# Tuning a nanobody against a virulence factor domain-containing protein

The target is a virulence factor domain-containing protein from the FCB group, possibly a single domain of it.

Target sequence: MIGMAEQTTYQVLYWREIPAQIRVYANSRPKSYQLPERFQLKIDRIAMEEGLANTDAYLEQWRWTDKATREGEPEKVAQQLIEELSSD

Starting nanobody, numbered sequentially along the chain: EVQLVESGGGQVETGGSLRLSCQASGSDSDVSIAAWFRQRPGKEREFVATILILNGYTTYGSSVKGRFTISRDNAKSTVYLQMNSLKPEDTAVYYCYALTGSGPSWGQGTQVTVSS

The two are predicted to dock like this:
Amino acid sequence: MIGMAEQTTYQVLYWREIPAQIRVYANSRPKSYQLPERFQLKIDRIAMEEGLANTDAYLEQWRWTDKATREGEPEKVAQQLIEELSSD
Amino acid sequence: EVQLVESGGGQVETGGSLRLSCQASGSDSDVSIAAWFRQRPGKEREFVATILILNGYTTYGSSVKGRFTISRDNAKSTVYLQMNSLKPEDTAVYYCYALTGSGPSWGQGTQVTVSS
């Protein structure tokens, strides 16, 4: 068998260093997955504690990573990414 | 690429209401975060409101909290800004902002003028 395997393009949405969502691309269409709720709760807590909730500083810290690729089918890559980001 | 088109601006009397719309279109129109900004005459652009599309979390600038409401209609790929109890100091160009996987995008802006 030739050693070729499916490659899936993905991105991770961060607020500062905290991951919140992932996106994988299947058939040119993105599909987004929410990370476990604890990540959004952590983001909300920090934003509230630092007084960012009513400011553009909060908005400016949301970013998608550059597109990257990983071997595997889109759904399996998404599951891998969620597991990896959640285990830190 | 994402294109953002604002509509709903115009002239209104003090105490009146307007609803702005921002429709996203294009090949990568999966918006994760939407926002409204405004630029008042002679002032720097300032934050008005934001909404996180997936979970619905909203935040507002202090000068508009309680009077403005950001909302979304995901089926139409549209974000709204309902502006109530308008004041002359709300006169500005209002800009839609969206964050997609391709990065940030801005609309062209729509003028809101509040007369006394």

All structures and effects described here are computed predictions, and none has been confirmed by experiment.

## p.Gly101Pro/p.Pro104Ser

What happens when the nanobody's CDR3 gains one proline and loses another? The pair is predicted to boost binding, and this design becomes the template. Pro101 keeps glycine's backbone hydrogen bond to target Gln11 and adds packing against target Arg23 and Trp64, although binder Asp30 loses some contacts. Position 104 makes no lasting contact either way. The new ring is the likelier contributor, but neither change is tried alone.

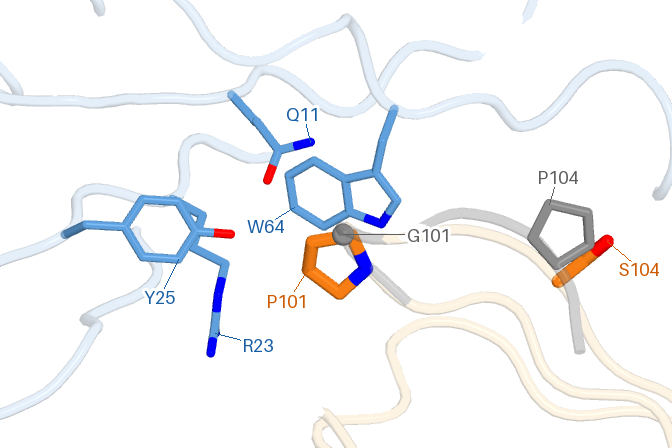
p.Gly101Pro/p.Pro104Ser near target Gln11, Arg23, Tyr25 and Trp64, with old side chains gray, new ones orange and target residues blue. Only one of the repeated predictions is pictured each time, with dashes for its possible hydrogen bonds; only those that persist from model to model count as bonds in the text.

## p.Asn55Leu/p.Tyr97His

How do leucine in CDR2 and histidine in CDR3 fare together? Predicted binding is weaker. Leu55 rests against target Gln34 and Gln40, which asparagine only grazed, while His97 gives up tyrosine's packing on target Leu59. The lost aromatic contact may outweigh the gain.

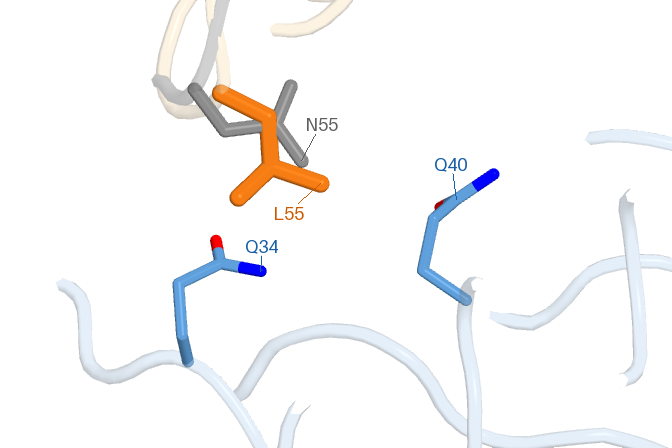
p.Asn55Leu beside target Gln34 and Gln40.

## p.Leu52Gly/p.Thr100Gly

What does a glycine in each of CDR2 and CDR3 do? This is predicted to diminish binding. Binder Leu52 lay against target Trp62, and glycine has no side chain to replace it. Gly100 gains a backbone hydrogen bond to target Trp64, and binder Tyr57 picks up target Gln40 and Leu41. Lost hydrophobic cover and floppier loops could both contribute.

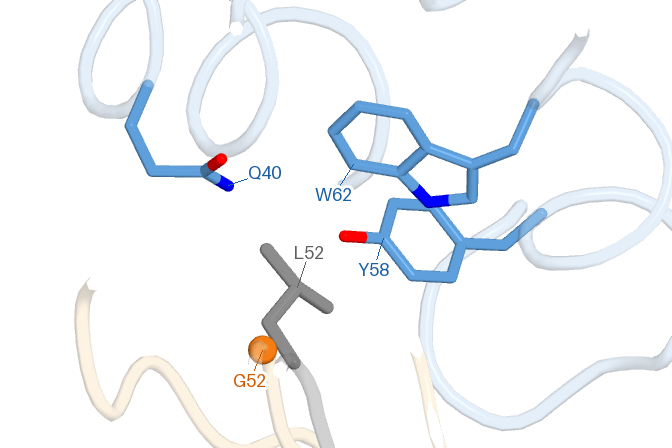
p.Leu52Gly with target Gln40, Tyr58 and Trp62.

## p.Tyr57Leu/p.Thr59Trp

Does moving the aromatic bulk along CDR2 matter? Predicted binding is essentially unchanged, so the template stays. Leu57 touches target Gln40, whereas tyrosine touched Asp44. Trp59 keeps threonine's contact with target Ala53 and also reaches Asp44, Ala47 and Met48. The broader footprint brings no net gain.

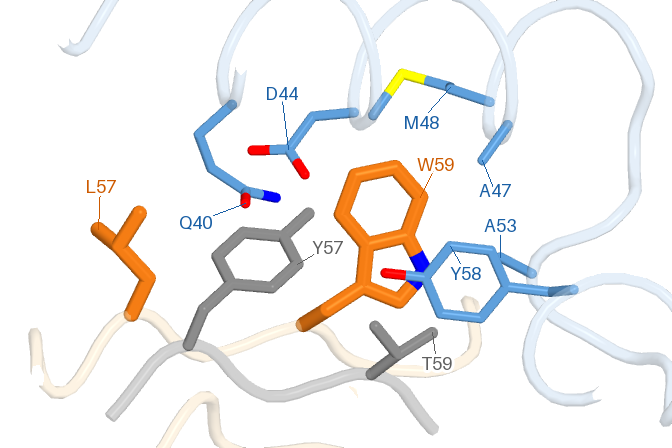
p.Tyr57Leu/p.Thr59Trp among target Gln40, Asp44, Ala47, Met48 and Ala53.

## p.Leu52Tyr/p.Leu99Phe

What if leucines in CDR2 and CDR3 both turn aromatic? Predicted binding is much weaker, and the nanobody cannot be placed with confidence. In the template, both leucines lie against target Trp62, and Leu99 also meets Trp64. Larger, rigid rings may crowd these tryptophans, though either change could be responsible.

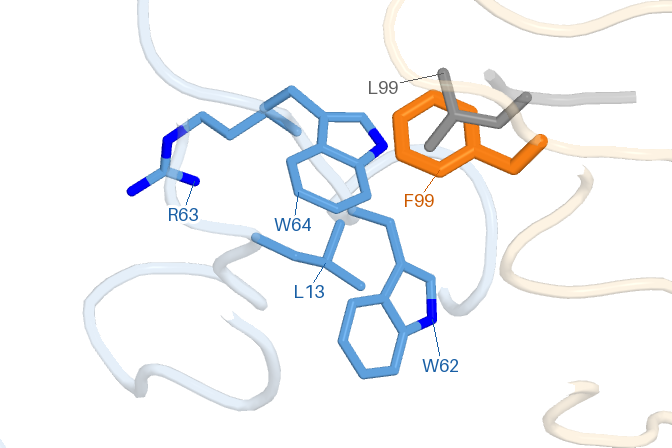
p.Leu99Phe with target Leu13, Trp62, Arg63 and Trp64.

## p.Asp30Gln/p.Thr50Ile

What comes of a neutral side chain in CDR1 and a greasier one in CDR2? The combination is predicted to diminish binding. Gln30 has only a hydrogen bond to target Arg23, where aspartate formed a salt bridge. Ile50 trades target Leu59 for Tyr58 and Trp62, and other contacts rearrange. Losing the charge pair is a plausible cost, though it is not isolated here.

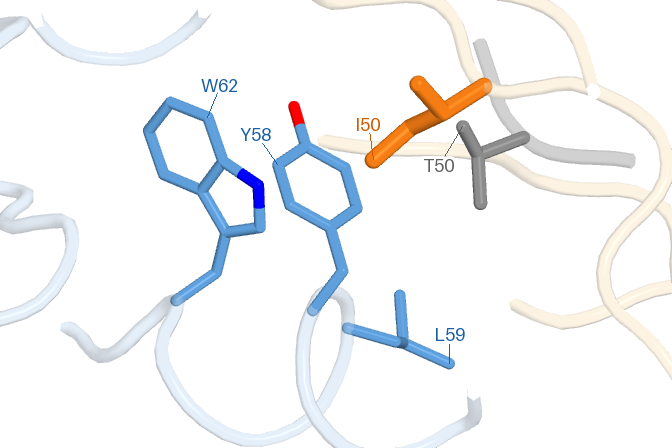
p.Thr50Ile near target Tyr58, Leu59 and Trp62.

## p.Ser32Tyr/p.Ile33Met

How does CDR1 respond to two longer side chains? Predicted binding drops sharply, and no reliable pose emerges. Binder Ser32 had hydrogen-bonded to and packed against target Trp64, with Ile33 against Trp62. The compact originals may simply fit this surface better.

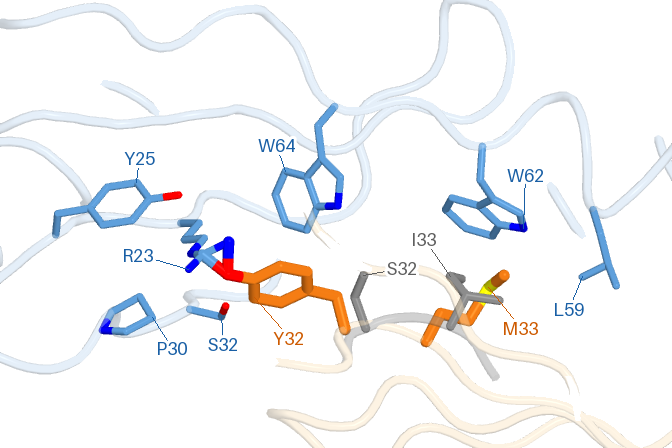
p.Ser32Tyr/p.Ile33Met with target Arg23, Tyr25, Trp62 and Trp64.

## p.Tyr97Arg/p.Leu99Arg

What about a pair of arginines in CDR3? They are predicted to diminish binding greatly, leaving the docking uncertain. Binder Tyr97 and Leu99 covered target Leu59, Trp62 and Trp64. Burying charges against this largely nonpolar patch is probably costly.

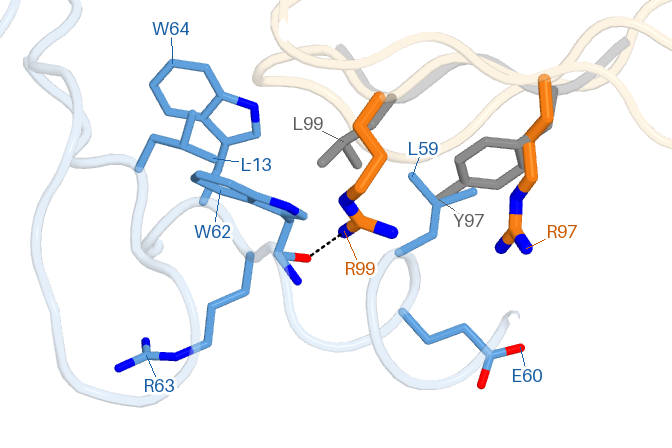
p.Tyr97Arg/p.Leu99Arg facing target Leu59, Glu60, Trp62 and Trp64.

## p.Ala35Pro/p.Pro101Leu

What follows when CDR1 gains a proline and CDR3 exchanges one for leucine? Predicted binding is far weaker, with no dependable model of the complex. Binder Ala35 only brushed target Leu59, but proline there could disturb the nanobody's backbone. Leucine also removes the ring that sat against target Arg23 and Trp64.

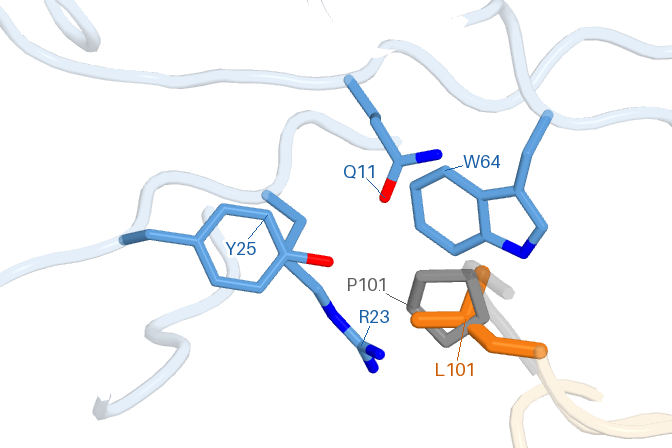
p.Pro101Leu by target Gln11, Arg23, Tyr25 and Trp64.

## p.Ile33Asp/p.Tyr57Trp

How does an acid in CDR1 combine with a larger ring in CDR2? The design is predicted to diminish binding severely, and its pose is unresolved. Aspartate puts a charge where binder Ile33 met target Trp62, a likely mismatch. Tryptophan replaces a tyrosine that lay on target Asp44, and its share of the effect is unknown.

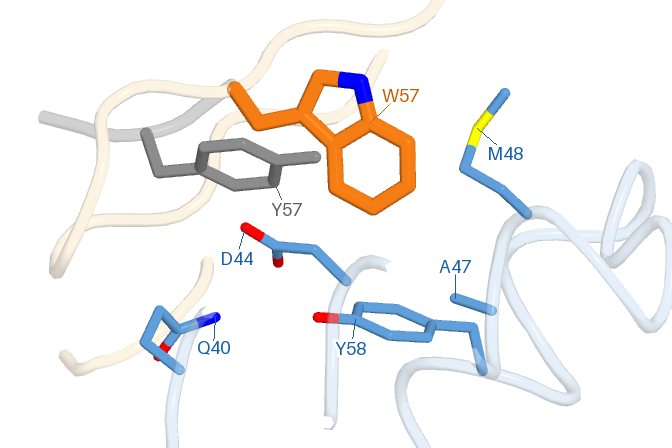
p.Tyr57Trp near target Gln40, Asp44, Ala47 and Met48.

## p.Leu54Gln

Does it matter whether this CDR2 residue is polar? Predicted binding holds about level, and the change is not kept. Leucine packed against target Gln21 and Gln34, while glutamine only skims them and target Ser32. A salt bridge appears between binder Arg45 and target Asp56. Either it compensates, or the leucine's packing is worth little.

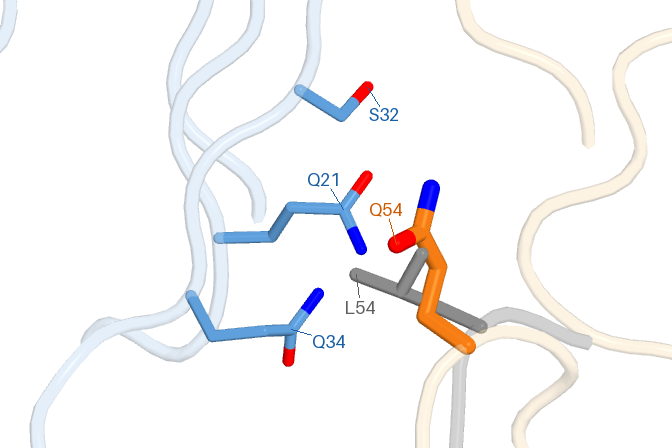
p.Leu54Gln with target Gln21, Ser32 and Gln34.

## p.Thr100Met

What does a longer side chain do at this CDR3 position? It makes no real difference to predicted binding, and the template stands. Methionine, like threonine, hardly reaches target Trp64, which suggests that extra length has little to grip. Elsewhere, binder Phe47 loses contact with target Thr55.

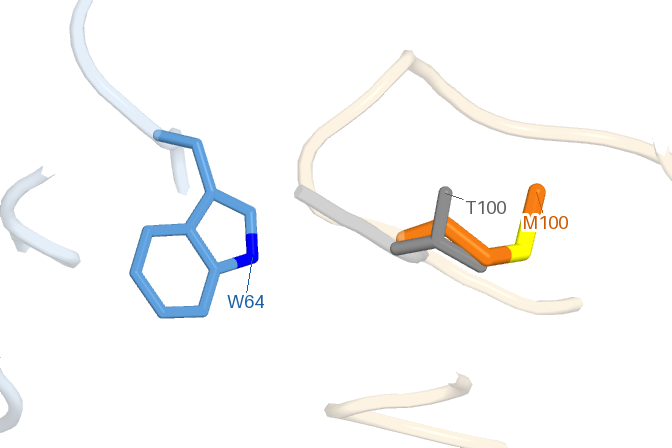
p.Thr100Met beside target Trp64.

## p.Pro101Ile

Can isoleucine stand in for the CDR3 proline? Predicted binding is much weaker, and the complex has no trustworthy pose. This single change shows that the position is sensitive. Glycine and proline both allowed a backbone hydrogen bond to target Gln11, while designs with leucine or isoleucine fail to dock confidently. The site by target Arg23 and Trp64 may lack room for a branched side chain.

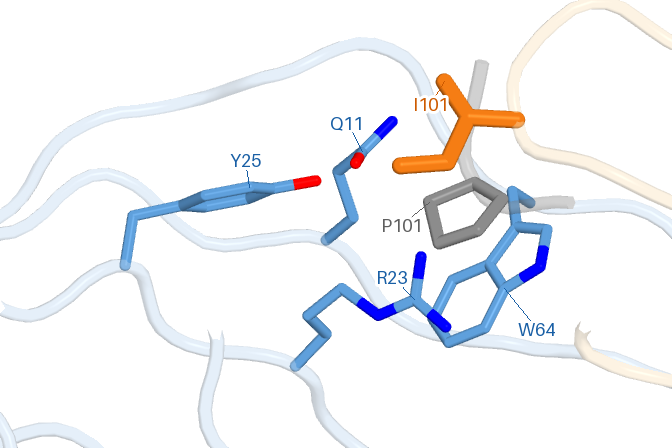
p.Pro101Ile with target Gln11, Arg23, Tyr25 and Trp64.

## p.Asn55Leu

What does this CDR2 leucine do by itself? It is predicted to boost binding greatly, and the design becomes the new template. Leu55 packs against target Gln40, which asparagine scarcely reached, although binder Phe47 loses target Thr55. Glutamine has a nonpolar stem that leucine can plausibly cover. The result also points to p.Tyr97His as the liability in the earlier pairing.

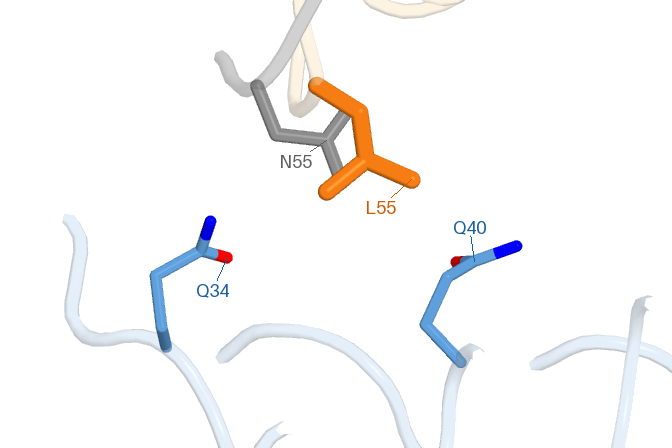
p.Asn55Leu next to target Gln34 and Gln40.

## p.Ile33Val/p.Thr100Val

What is the effect of valines in CDR1 and CDR3? Predicted binding falls steeply. Val33 still meets target Trp62, and Val100 remains at the fringe of target Trp64. Binder Arg45 even gains a salt bridge to target Asp56, and Leu55 adds target Gln34. These contacts do not explain the drop.

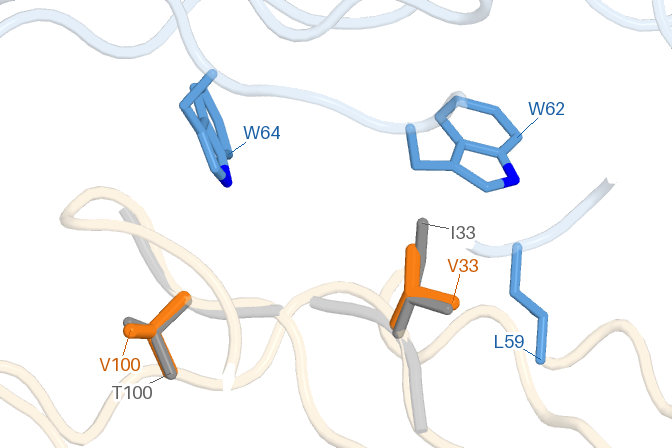
p.Ile33Val/p.Thr100Val with target Leu59, Trp62 and Trp64.

## p.Ser32Trp/p.Leu55Asn

What if CDR1 takes a tryptophan while CDR2 returns to asparagine? The pair is predicted to diminish binding strongly. Trp32 loses serine's hydrogen bond to target Trp64 and finds no stable partner, while Asn55 bonds to target Gln34 in place of leucine's packing on Gln40. The pose shifts, and binder Leu99 comes off Trp64. Undoing the favorable leucine could explain much of this, so the tryptophan's cost is unclear.

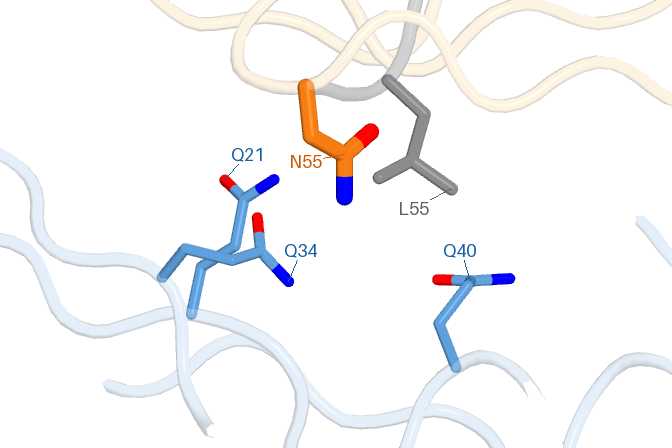
p.Leu55Asn near target Gln21, Gln34 and Gln40.

## p.Val31Met

Does methionine at this CDR1 position have an effect? Predicted binding stays much the same, and the change is dropped. Neither side chain has a lasting contact with the target, so an indifferent result makes sense.

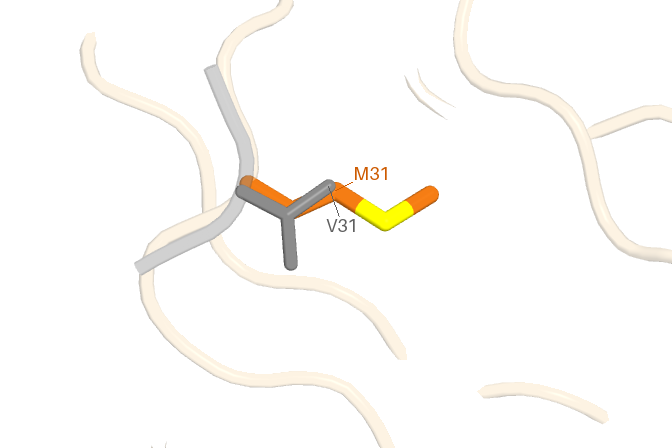
p.Val31Met, with no target residue close enough to draw.

## p.Thr50Asp/p.Tyr97Arg

How do an acid in CDR2 and a base in CDR3 perform? Predicted binding is weaker. Arg97 forms salt bridges with target Asp56 and Glu60 but gives up tyrosine's packing on Leu59 and Glu60. Asp50 presses a charge against target Leu59, which threonine only grazed. The new ion pairs apparently cannot offset a poorer match to that leucine.

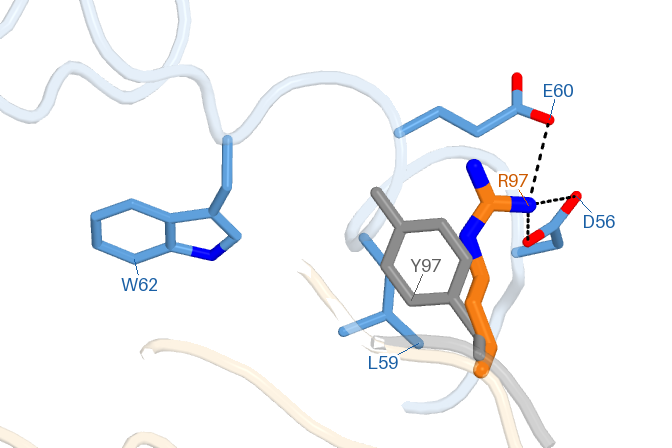
p.Tyr97Arg with target Asp56, Leu59, Glu60 and Trp62.

## p.Ser29Pro/p.Thr100Val

What does proline in CDR1 do alongside valine in CDR3? Together they are predicted to boost binding, and both are kept. Position 29 makes no lasting contact before or after, and Val100, like threonine, only brushes target Trp64. The salt bridge from binder Arg45 to target Asp56 appears, but it also arose in designs that did not improve. Proline may stiffen CDR1 helpfully, though the contacts leave the cause open. Since Val100 is acceptable here, p.Ile33Val is the likelier culprit in the double-valine design.

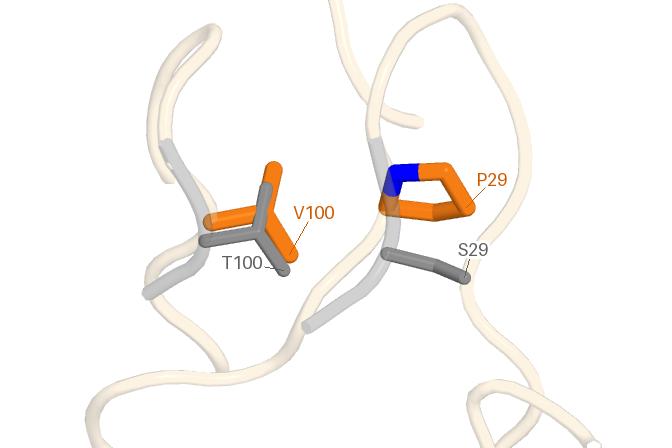
p.Ser29Pro/p.Thr100Val, with no target residue near enough to show.

## What this target wants from a binder

The best design carries p.Ser29Pro/p.Asn55Leu/p.Thr100Val/p.Gly101Pro/p.Pro104Ser. Its modelled interface is confident, and its predicted binding is much stronger than that of the starting nanobody.

Final sequence: EVQLVESGGGQVETGGSLRLSCQASGSDPDVSIAAWFRQRPGKEREFVATILILLGYTTYGSSVKGRFTISRDNAKSTVYLQMNSLKPEDTAVYYCYALVPSGSSWGQGTQVTVSS

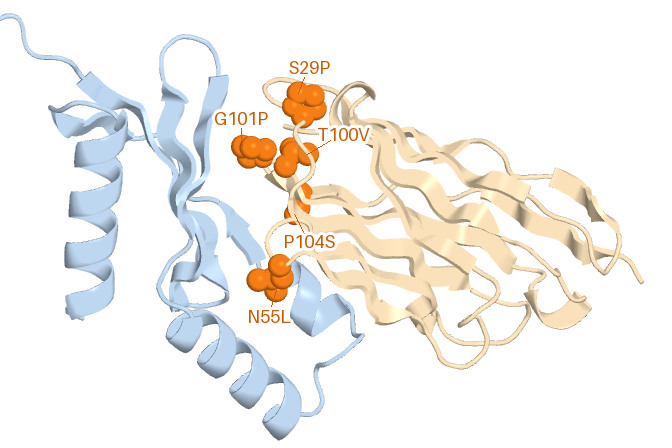
The final complex, with the target pale blue, the binder pale orange and side chains that differ from the start as orange spheres.

The predictions favor closely fitted nonpolar cover for target Leu59, Trp62 and Trp64. The binder supplies it with aromatic Phe37 and Tyr97 on Leu59, Ile33 on Trp62, and Leu99 across both tryptophans. Compact Pro101 sits against target Arg23 and Trp64 while its backbone bonds to Gln11. Binder Leu55 on target Gln40 gives the clearest gain from a single change.

Polar contacts surround this core. Small binder Ser32 hydrogen-bonds to target Trp64, and acidic Asp28 and Asp30 pair with target Arg23. From the framework, Arg45 pairs with target Asp56, and Trp106 packs against target Asp56 and Glu60.

The predictions disfavor leucine or isoleucine at binder position 101 and histidine at 97. They also argue against replacing Ile33, enlarging Ser32, altering Leu52 or Leu99, or putting charges against the nonpolar patch, although that evidence comes from paired changes. Binder positions 31, 54 and 100 appear more forgiving, and extra contacts from 59 bring no evident benefit.